# A nanobody against an AraC-type arabinose-binding domain

A lysine on one of the target's strands stood out at this site, because all three CDR loops of the starting nanobody converged on it. The target was an AraC-type arabinose-binding/dimerisation domain-containing protein from Acidobacteriota. All structures here were predicted, and all effects on binding were computed from them, not measured.

Target sequence: MQFNLAHEVEQLRTEEPWQTSGRNAKTIVKYPDFRIVLTVLKANMRIQEHRTVGRISVQIIVGHVRLHVGGETFDLPQDRLLALDAALPHDVEALEDSAFLLTIAFPATH

Starting nanobody: QVQLQESGGGLVQPGGSLRLSCAASGSSISIYDMGWYRQAPGKQRELVAAILSNGVIDYADSVKGRFTISRDNAKNTVYLQMNSLKPEDTAVYYCTAFNDKLYLEYWGQGTQVTVSS

Backbone model:
């Protein structure tokens, strides 16, 4: 599978959820044990996560995202990647219009 | 945003069958990855079966060939058909809905399945 991320980001920013809620997302890779999700956020949007599922990475494609994880704060500019273990609560704040990849690895069922 | 209610648990003899149902309200299940987890006393929760929003199905090795997950979008309900039940299947079974786009997971209250002679 091959994806043009710049094109996918542009597409997501033309869709209704971008205008109405300031965020949009697309699951670009979807297997039972593995996901890659592309997310776009407008500046000042904040996503609170109550529960961490799987082991994840957050990779910033464009913009600047702040993650609050277990009482720590991580500022992630473009090209920064942060890896997290599943058990940590976190939330995500866009400091400017941003796009990031969320890769999720779930525990194996076998 | 979505509420999940399990039903169909109970006491059954080894070799018996049960069908669990998970009725969803508040949102259509078609957008979620639906799953069944179980937790036996003193053990960690484990994924039993999943049916993803794209129709892909996966099972834990311990239940393959005995359990079948299905969904009925018109009834907004997910099922787990459990055949050839063993004492090792004794657990509380939880229905889950996962929205990977929002990274949000919802859980039902659970239903007890007890397999004992």
């Amino acid at each position: 599978m091959q994806f043009n991320l710049a094109h996918e980001v542009e597409q997501l920013r033309t869709e209704e959820p971008w205008q109405t809620s300031g965020r949009n997302a697309k699951t670009i890779v979807k297997y039972p044990d593995f996901r890659i999700v592309l997310t776009v956020l407008k500046a000042n949007m904040r996503i609170q996560e109550h529960r961490t599922v799987g082991r994840i990475s957050v990779q910033i494609i464009v913009g600047h995202v702040r993650l609050h994880v277990g009482g720590e704060t991580f500022d992630l500019p473009q090209d920064r990647l942060l890896a997290l273990d599943a058990a940590l609560p976190h939330d995500v704040e866009a400091l400017e219009d941003s796009a990031f990849l969320l890769t999720i690895a779930f525990p194996a069922t076998h | 945003q979505v509420q999940l209610q399990e039903s169909g648990g109970g006491l059954v003899q080894p070799g018996g069958s049960l069908r669990l149902s998970c009725a969803a309200s508040g949102s259509s299940i078609s957008i979620y990855d639906m799953g069944w987890y179980r937790q036996a006393p003193g053990k960690q929760r484990e994924l039993v079966a999943a049916i993803l929003s794209n129709g892909v199905i996966d099972y834990a090795d311990s239940v393959k060939g005995r359990f079948t997950i299905s969904r009925d979008n018109a009834k907004n309900t997910v099922y787990l058909q459990m055949n050839s039940l063993k004492p090792e299947d004794t657990a509380v079974y939880y229905c889950t809905a996962f929205n990977d786009k929002l990274y949000l997971e919802y859980w039902g209250q659970g239903t007890q399945v007890t397999v004992s002679s």

Numbering is sequential along each chain and follows no antibody scheme. The lysine, target Lys30, joined target Arg35 in salt bridges to binder Asp33 and Asp100. Each variant was built on the working design, the best so far, and compared with it.

## CDR3 and the target's strands

Lys101Ile with Tyr103Ala ranked far worse than the starting design. Binder Tyr103 had hydrogen-bonded to the backbone of target Val53 and nestled among target Val53, Ile56, His90, Leu102 and Ile104, a patch that alanine only grazed. Ile101 kept the contact with target Ala25 and added Lys26, so the missing ring was the likelier cause.

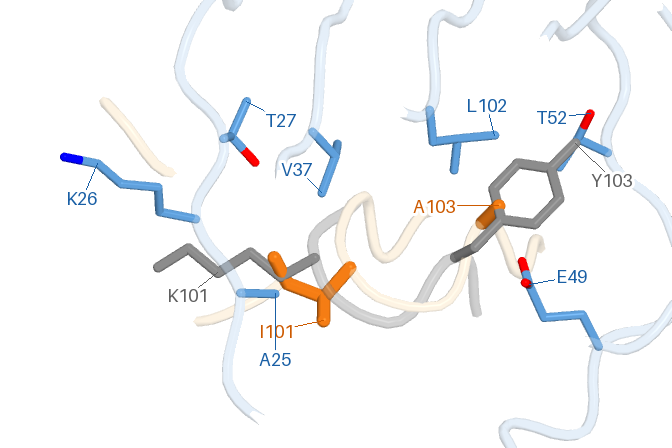
Tyr103Ala and Lys101Ile near target Ala25, Lys26 and Leu102, with old side chains gray, new ones orange and target residues blue. The close-ups each come from a single predicted structure, whose polar contacts are dashed; the text follows the consensus of the predictions, so the two can differ.

Asn54Thr, Asp58Gly, Lys101Ser and Tyr103Gln together had a strongly negative predicted effect. The original residues had touched target Lys30, Pro32, Ala25 and the His90 patch, respectively. The variant could not be placed reliably, leaving the cause unresolved.

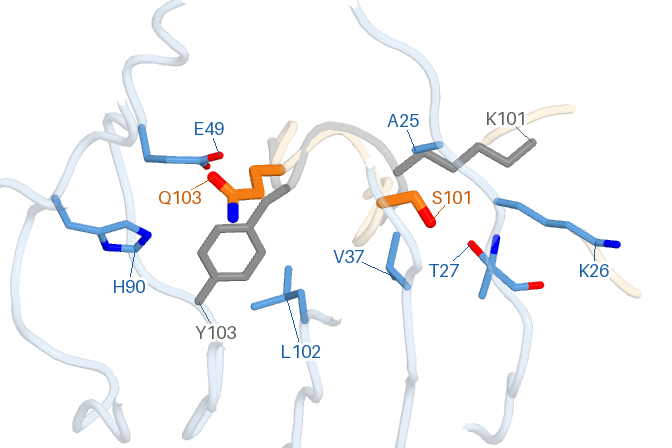
Tyr103Gln and Lys101Ser laid onto the earlier design's pose, near target Ala25, His90 and Leu102.

With Asp58Tyr and Asp100Asn, the modelled interface deteriorated sharply, and no dependable complex emerged. Binder Asp58 had hydrogen-bonded to target Thr109, and Asp100 to target Thr27. Asparagine keeps aspartate's shape but lacks the charge that paired with target Lys30 and Arg35, a plausible cost that could not be separated from the change at 58.

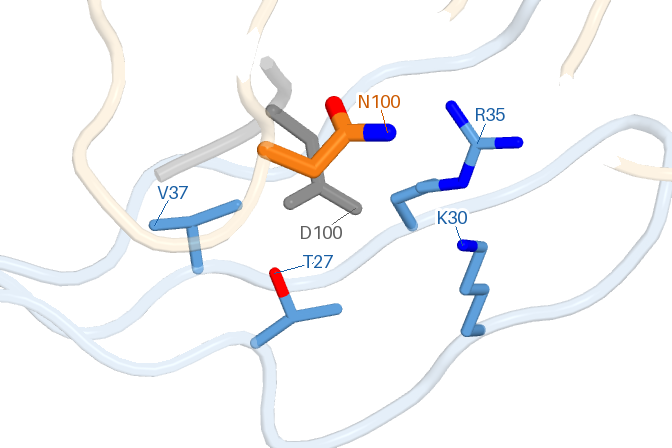
Asp100Asn among target Thr27, Lys30, Arg35 and Val37.

Tyr103Gly alone was far inferior by the score. Glycine has nothing to replace the ring's packing around target His90 or its hydrogen bond to target Val53, and it may also have loosened CDR3. The new binding arrangement was uncertain.

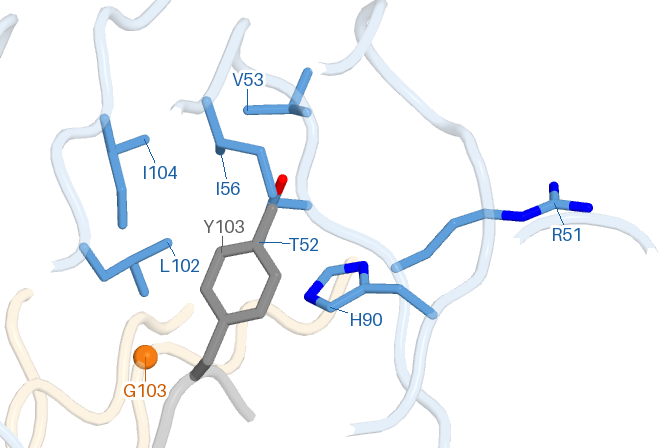
Tyr103Gly beside target Val53, Ile56, His90 and Ile104.

Asp100Tyr with Tyr103Ser was predicted to be very harmful. The pair removed both the acid facing target Lys30 and Arg35 and the ring facing target His90. Without a trustworthy structure, the share of each was unknown.

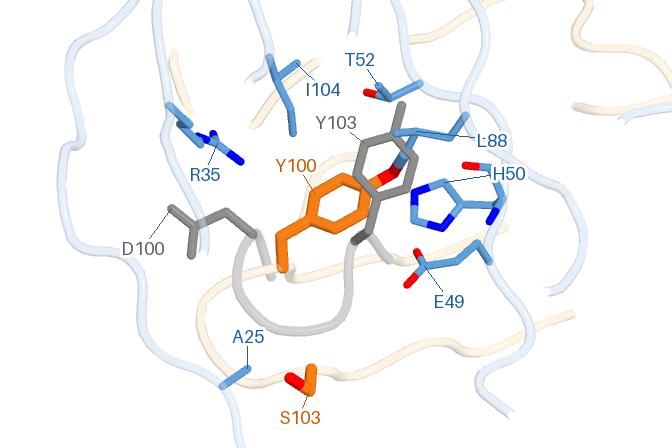
Asp100Tyr and Tyr103Ser near target Arg35, His50 and Thr52.

## The loops around target Lys30 and Phe106

Leu52Phe, a single change in CDR2, ranked much worse. The leucine had rested against target Lys30, Pro32 and Arg35. A rigid, larger ring may fit that surface poorly, although no reliable pose was available to confirm this.

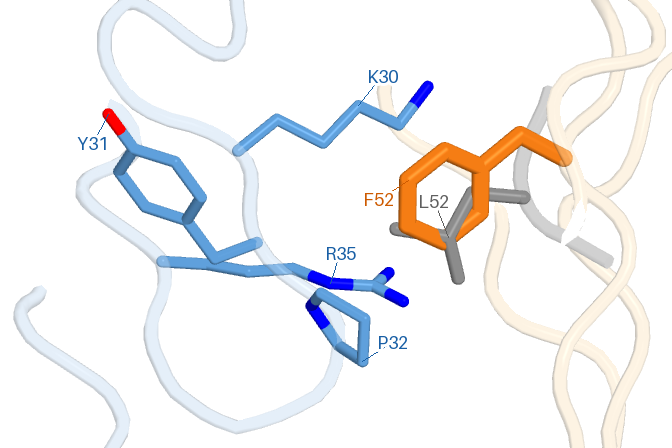
Leu52Phe beside target Lys30, Tyr31, Pro32 and Arg35.

Combining Phe98Leu with Tyr103Gly had a large negative predicted effect. Binder Phe98 had spanned target Val53, Ile104 and Phe106, whereas leucine retained only Phe106. Gly103 merely brushed target His50 and Arg51, so both changes appeared to thin the hydrophobic packing.

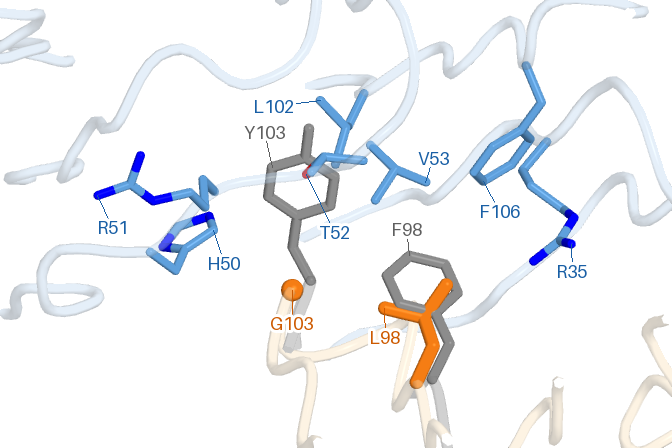
Tyr103Gly and Phe98Leu near target His50, Val53 and Phe106.

Asp33Arg, Tyr59Glu, Lys101Arg and Leu102Phe made a variant far inferior by the score, with no clear docking position. Arg33 put a positive charge where an acid had paired with target Lys30 and Arg35, making repulsion a reasonable suspect. Binder Tyr59 and Leu102 had made only glancing contacts.

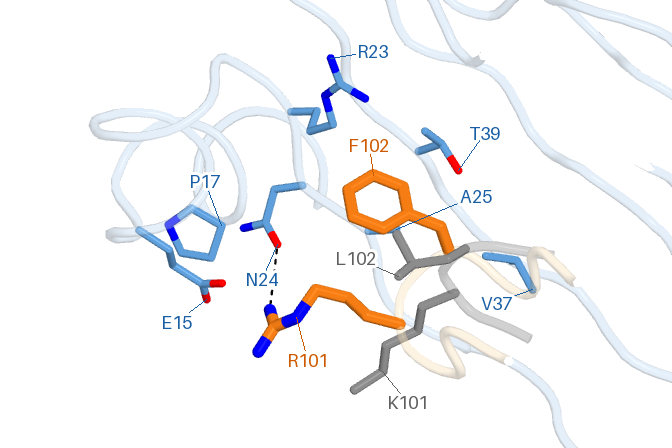
Lys101Arg and Leu102Phe near target Pro17, Arg23, Asn24 and Ala25.

The modelled interface deteriorated severely with Leu52Asn, Asp100Ser, Leu102Met and Tyr103Ile. These took away the leucine on target Pro32, an acid beside target Lys30 and the tyrosine on target His90. The resulting complex was too uncertain to interpret.

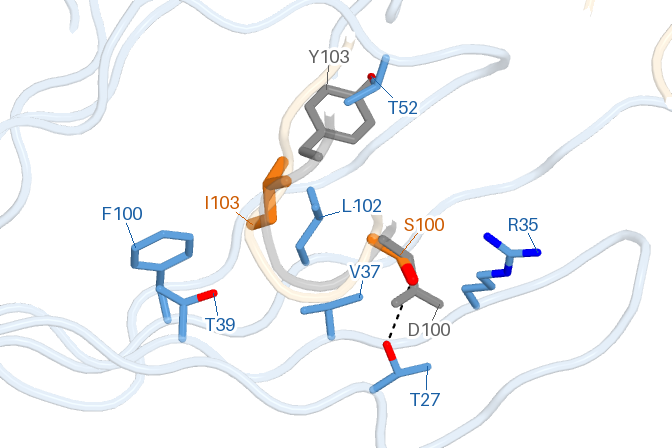
Tyr103Ile and Asp100Ser near target Thr27, Arg35 and Leu102.

## The end of CDR3 and the target's His50 loop

Leu104Met ranked better and became the working design. Neither side chain held a steady target contact, so the contacts offered no direct explanation. Binder Glu105 gained a hydrogen bond to the backbone of target Val53, suggesting that CDR3 had settled differently. In this model, binder Tyr103 lay against target His50, His90 and Leu102 and hydrogen-bonded to His90, while the backbone of binder Leu102 bonded to target Arg23.

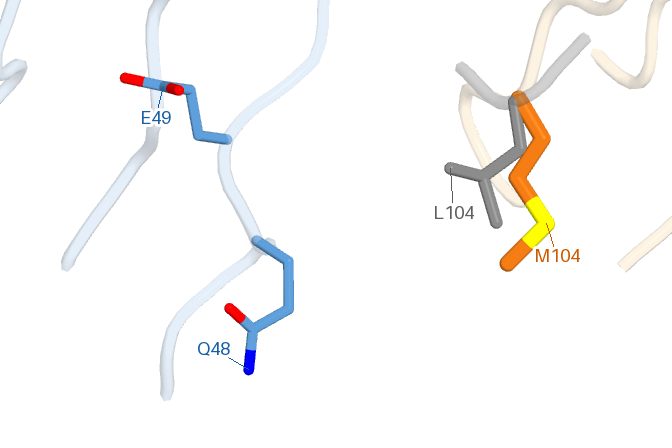
Leu104Met near target Gln48 and Glu49.

Leu52Tyr with Asp100Gln was predicted to be very harmful to this new working design. A ring again replaced the leucine on target Lys30 and Pro32, and a neutral amide replaced a salt-bridging acid. Either could have been responsible, and the pose was unresolved.

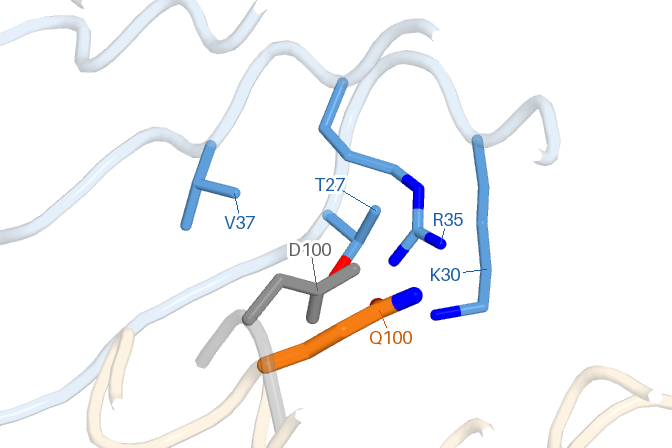
Asp100Gln laid onto the earlier design's pose, among target Thr27, Lys30, Arg35 and Val37.

Leu52Asp, Tyr59Leu, Tyr103Phe and Glu105Asp ranked far worse and yielded no credible complex. Phenylalanine lacks the hydroxyl for bonding to target His90, and aspartate may be too short for Glu105's bonds to target Thr52 and Val53. Binder position 52 also lost its hydrophobic side chain.

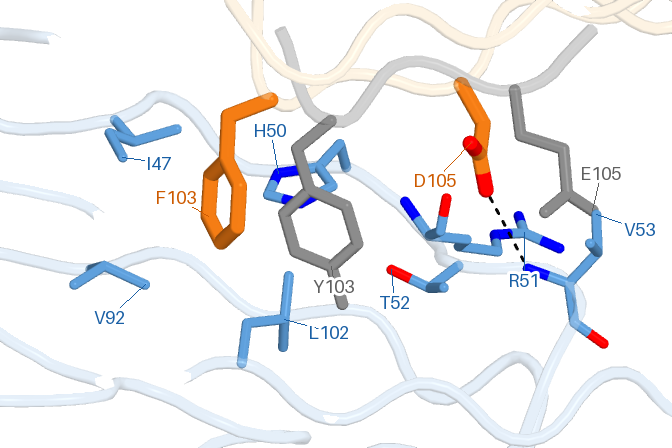
Tyr103Phe and Glu105Asp near target His50, Thr52 and Val53.

For Ser53Asp, Phe98Glu, Lys101Ile and Tyr103Ala, the predicted effect was strongly negative. Besides shortening position 103, this put an acid where Phe98 had covered target Ile104 and Phe106, probably a poor setting for a charge. The new contacts could not be established.

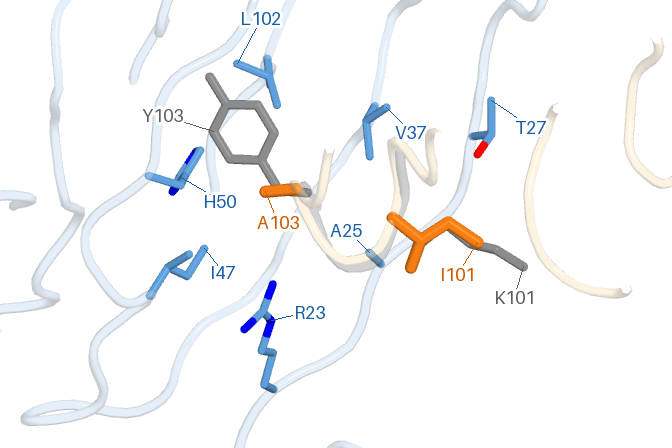
Lys101Ile and Tyr103Ala laid onto the earlier design's pose, near target Ala25, His50 and Leu102.

The variant with Asp58His, Tyr59Glu, Leu102Glu and Tyr103Leu was inferior by the score. His58 still touched target Pro32, and Leu103 still met target His50 and Leu102. However, hydrogen bonds to target Thr109, Arg23, His90 and Thr52 disappeared, which the remaining packing apparently did not offset.

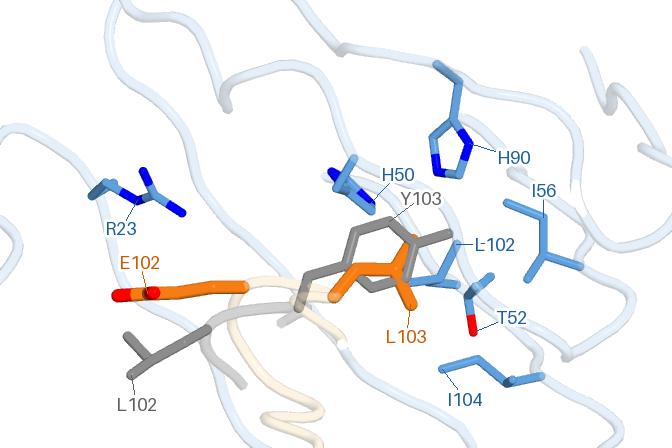
Tyr103Leu and Leu102Glu near target Arg23, His50 and His90.

Phe98Met with Tyr103Phe made the modelled interface deteriorate greatly. Met98 kept target Phe106 but lost Ile104. Phe103 gave up target His90 while gaining target Ile47 and Phe100 and a backbone hydrogen bond to His50. Even these conservative changes rearranged the packing, though neither was tested alone.

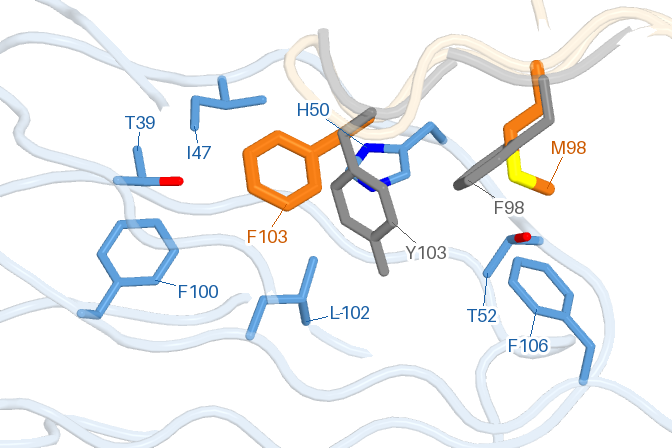
Tyr103Phe and Phe98Met near target Ile47, His50, Phe100 and Phe106.

Tyr103Ser by itself ranked worse. Serine made a backbone hydrogen bond to target His50 but lost the tyrosine's packing and its bond to target His90. Neighbouring binder residues also lost bonds to target Arg23 and Thr52, suggesting that position 103 helped seat the whole loop.

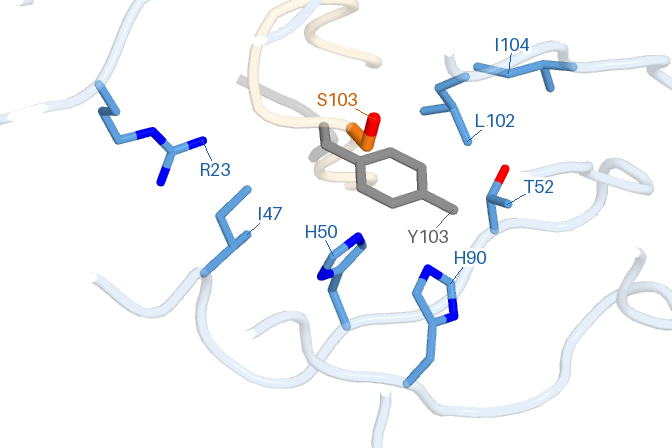
Tyr103Ser beside target His50, Thr52, His90 and Leu102.

## The flanks at target Thr109 and Arg23

Asp33Phe, Ala50Ser, Asp58Leu and Leu102Phe were together predicted to be very harmful. Hydrophobic side chains could reproduce neither Asp33's salt bridges to target Lys30 and Arg35 nor Asp58's hydrogen bond to target Thr109. Those losses were a likely cause, but no firm pose emerged.

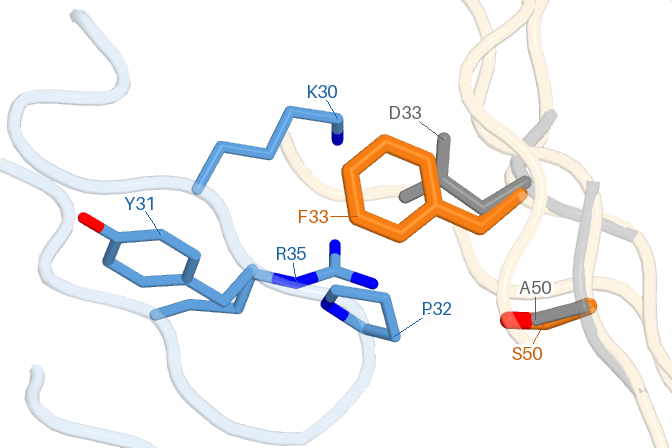
Asp33Phe and Ala50Ser laid onto the earlier design's pose, near target Lys30, Pro32 and Arg35.

With Ser53Asp and Asp58Ser, the modelled interface improved, and both changes joined Leu104Met in the working design. Ser53 had hardly reached target Lys30, whereas aspartate formed a salt bridge with it. Ser58 preserved the contact with target Pro32 and the hydrogen bond to Thr109, and also packed against that threonine. Binder Leu47 gained target Pro107, and binder Tyr59 bonded backbone to backbone with target His110. The added charge pairing, the closer fit or both may have helped.

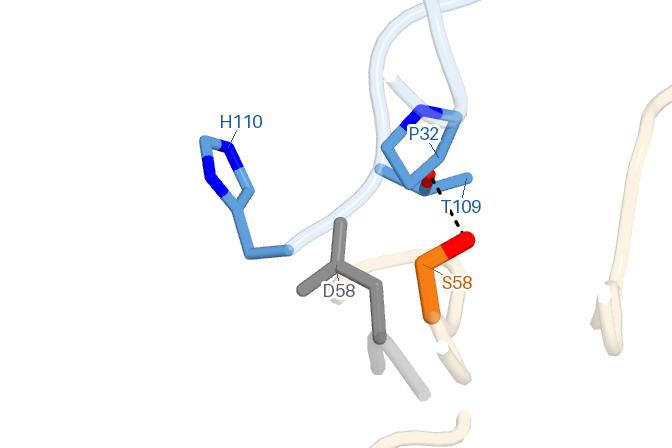
Asp58Ser beside target Pro32, Thr109 and His110.

Ile57Thr, Lys101Arg, Leu102Trp and Tyr103Arg had a positive predicted effect and were all kept. Lys101 had simply leaned on target Ala25, while arginine added hydrogen bonds to that residue's backbone and to target Asn24. Trp102 retained the backbone bond to target Arg23 and spread its broad ring over target Pro17, Arg23 and Asn24. Arg103 still packed against target His50 and Leu102, and hydrogen-bonded to target His50 and Thr52 as well as His90. Its long chain and polar tip plausibly did the work of tyrosine's ring and hydroxyl. Position 57 had no stable contact before or after, and no single change could be credited.

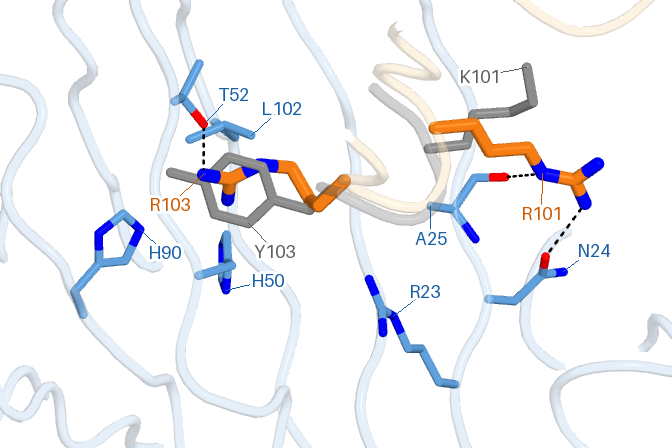
Tyr103Arg and Lys101Arg near target Asn24, Ala25, His50, Thr52 and His90.

## The whole interface

The best design carried Ser53Asp, Ile57Thr, Asp58Ser, Lys101Arg, Leu102Trp, Tyr103Arg and Leu104Met. It ranked far better than the start, and its interface was predicted with confidence, although the Asp53 salt bridge was not among its final contacts.

Final nanobody: QVQLQESGGGLVQPGGSLRLSCAASGSSISIYDMGWYRQAPGKQRELVAAILDNGVTSYADSVKGRFTISRDNAKNTVYLQMNSLKPEDTAVYYCTAFNDRWRMEYWGQGTQVTVSS

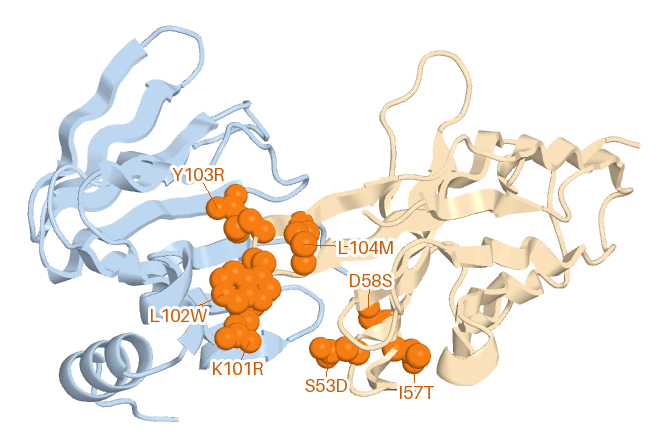
The final complex, with the target pale blue, the binder pale orange and side chains that differ from the start as orange spheres.

The predictions favored aspartates at binder positions 33 and 100, facing target Lys30 and Arg35, with leucine at 52 against target Pro32 and phenylalanine at 98 over target Ile104 and Phe106. At 103 they favored a long side chain able both to pack and to hydrogen-bond near target His50 and His90, as tyrosine and arginine did. Methionine at 104 was predicted to help on its own. Aspartate at 53, serine at 58, arginine at 101 and tryptophan at 102 were supported only in combinations.

The clearest changes to avoid were phenylalanine at 52 and glycine or serine at 103, each predicted to be harmful alone. Every variant that removed the acid at 33 or 100, or replaced Phe98, also ranked far worse, though always alongside other changes.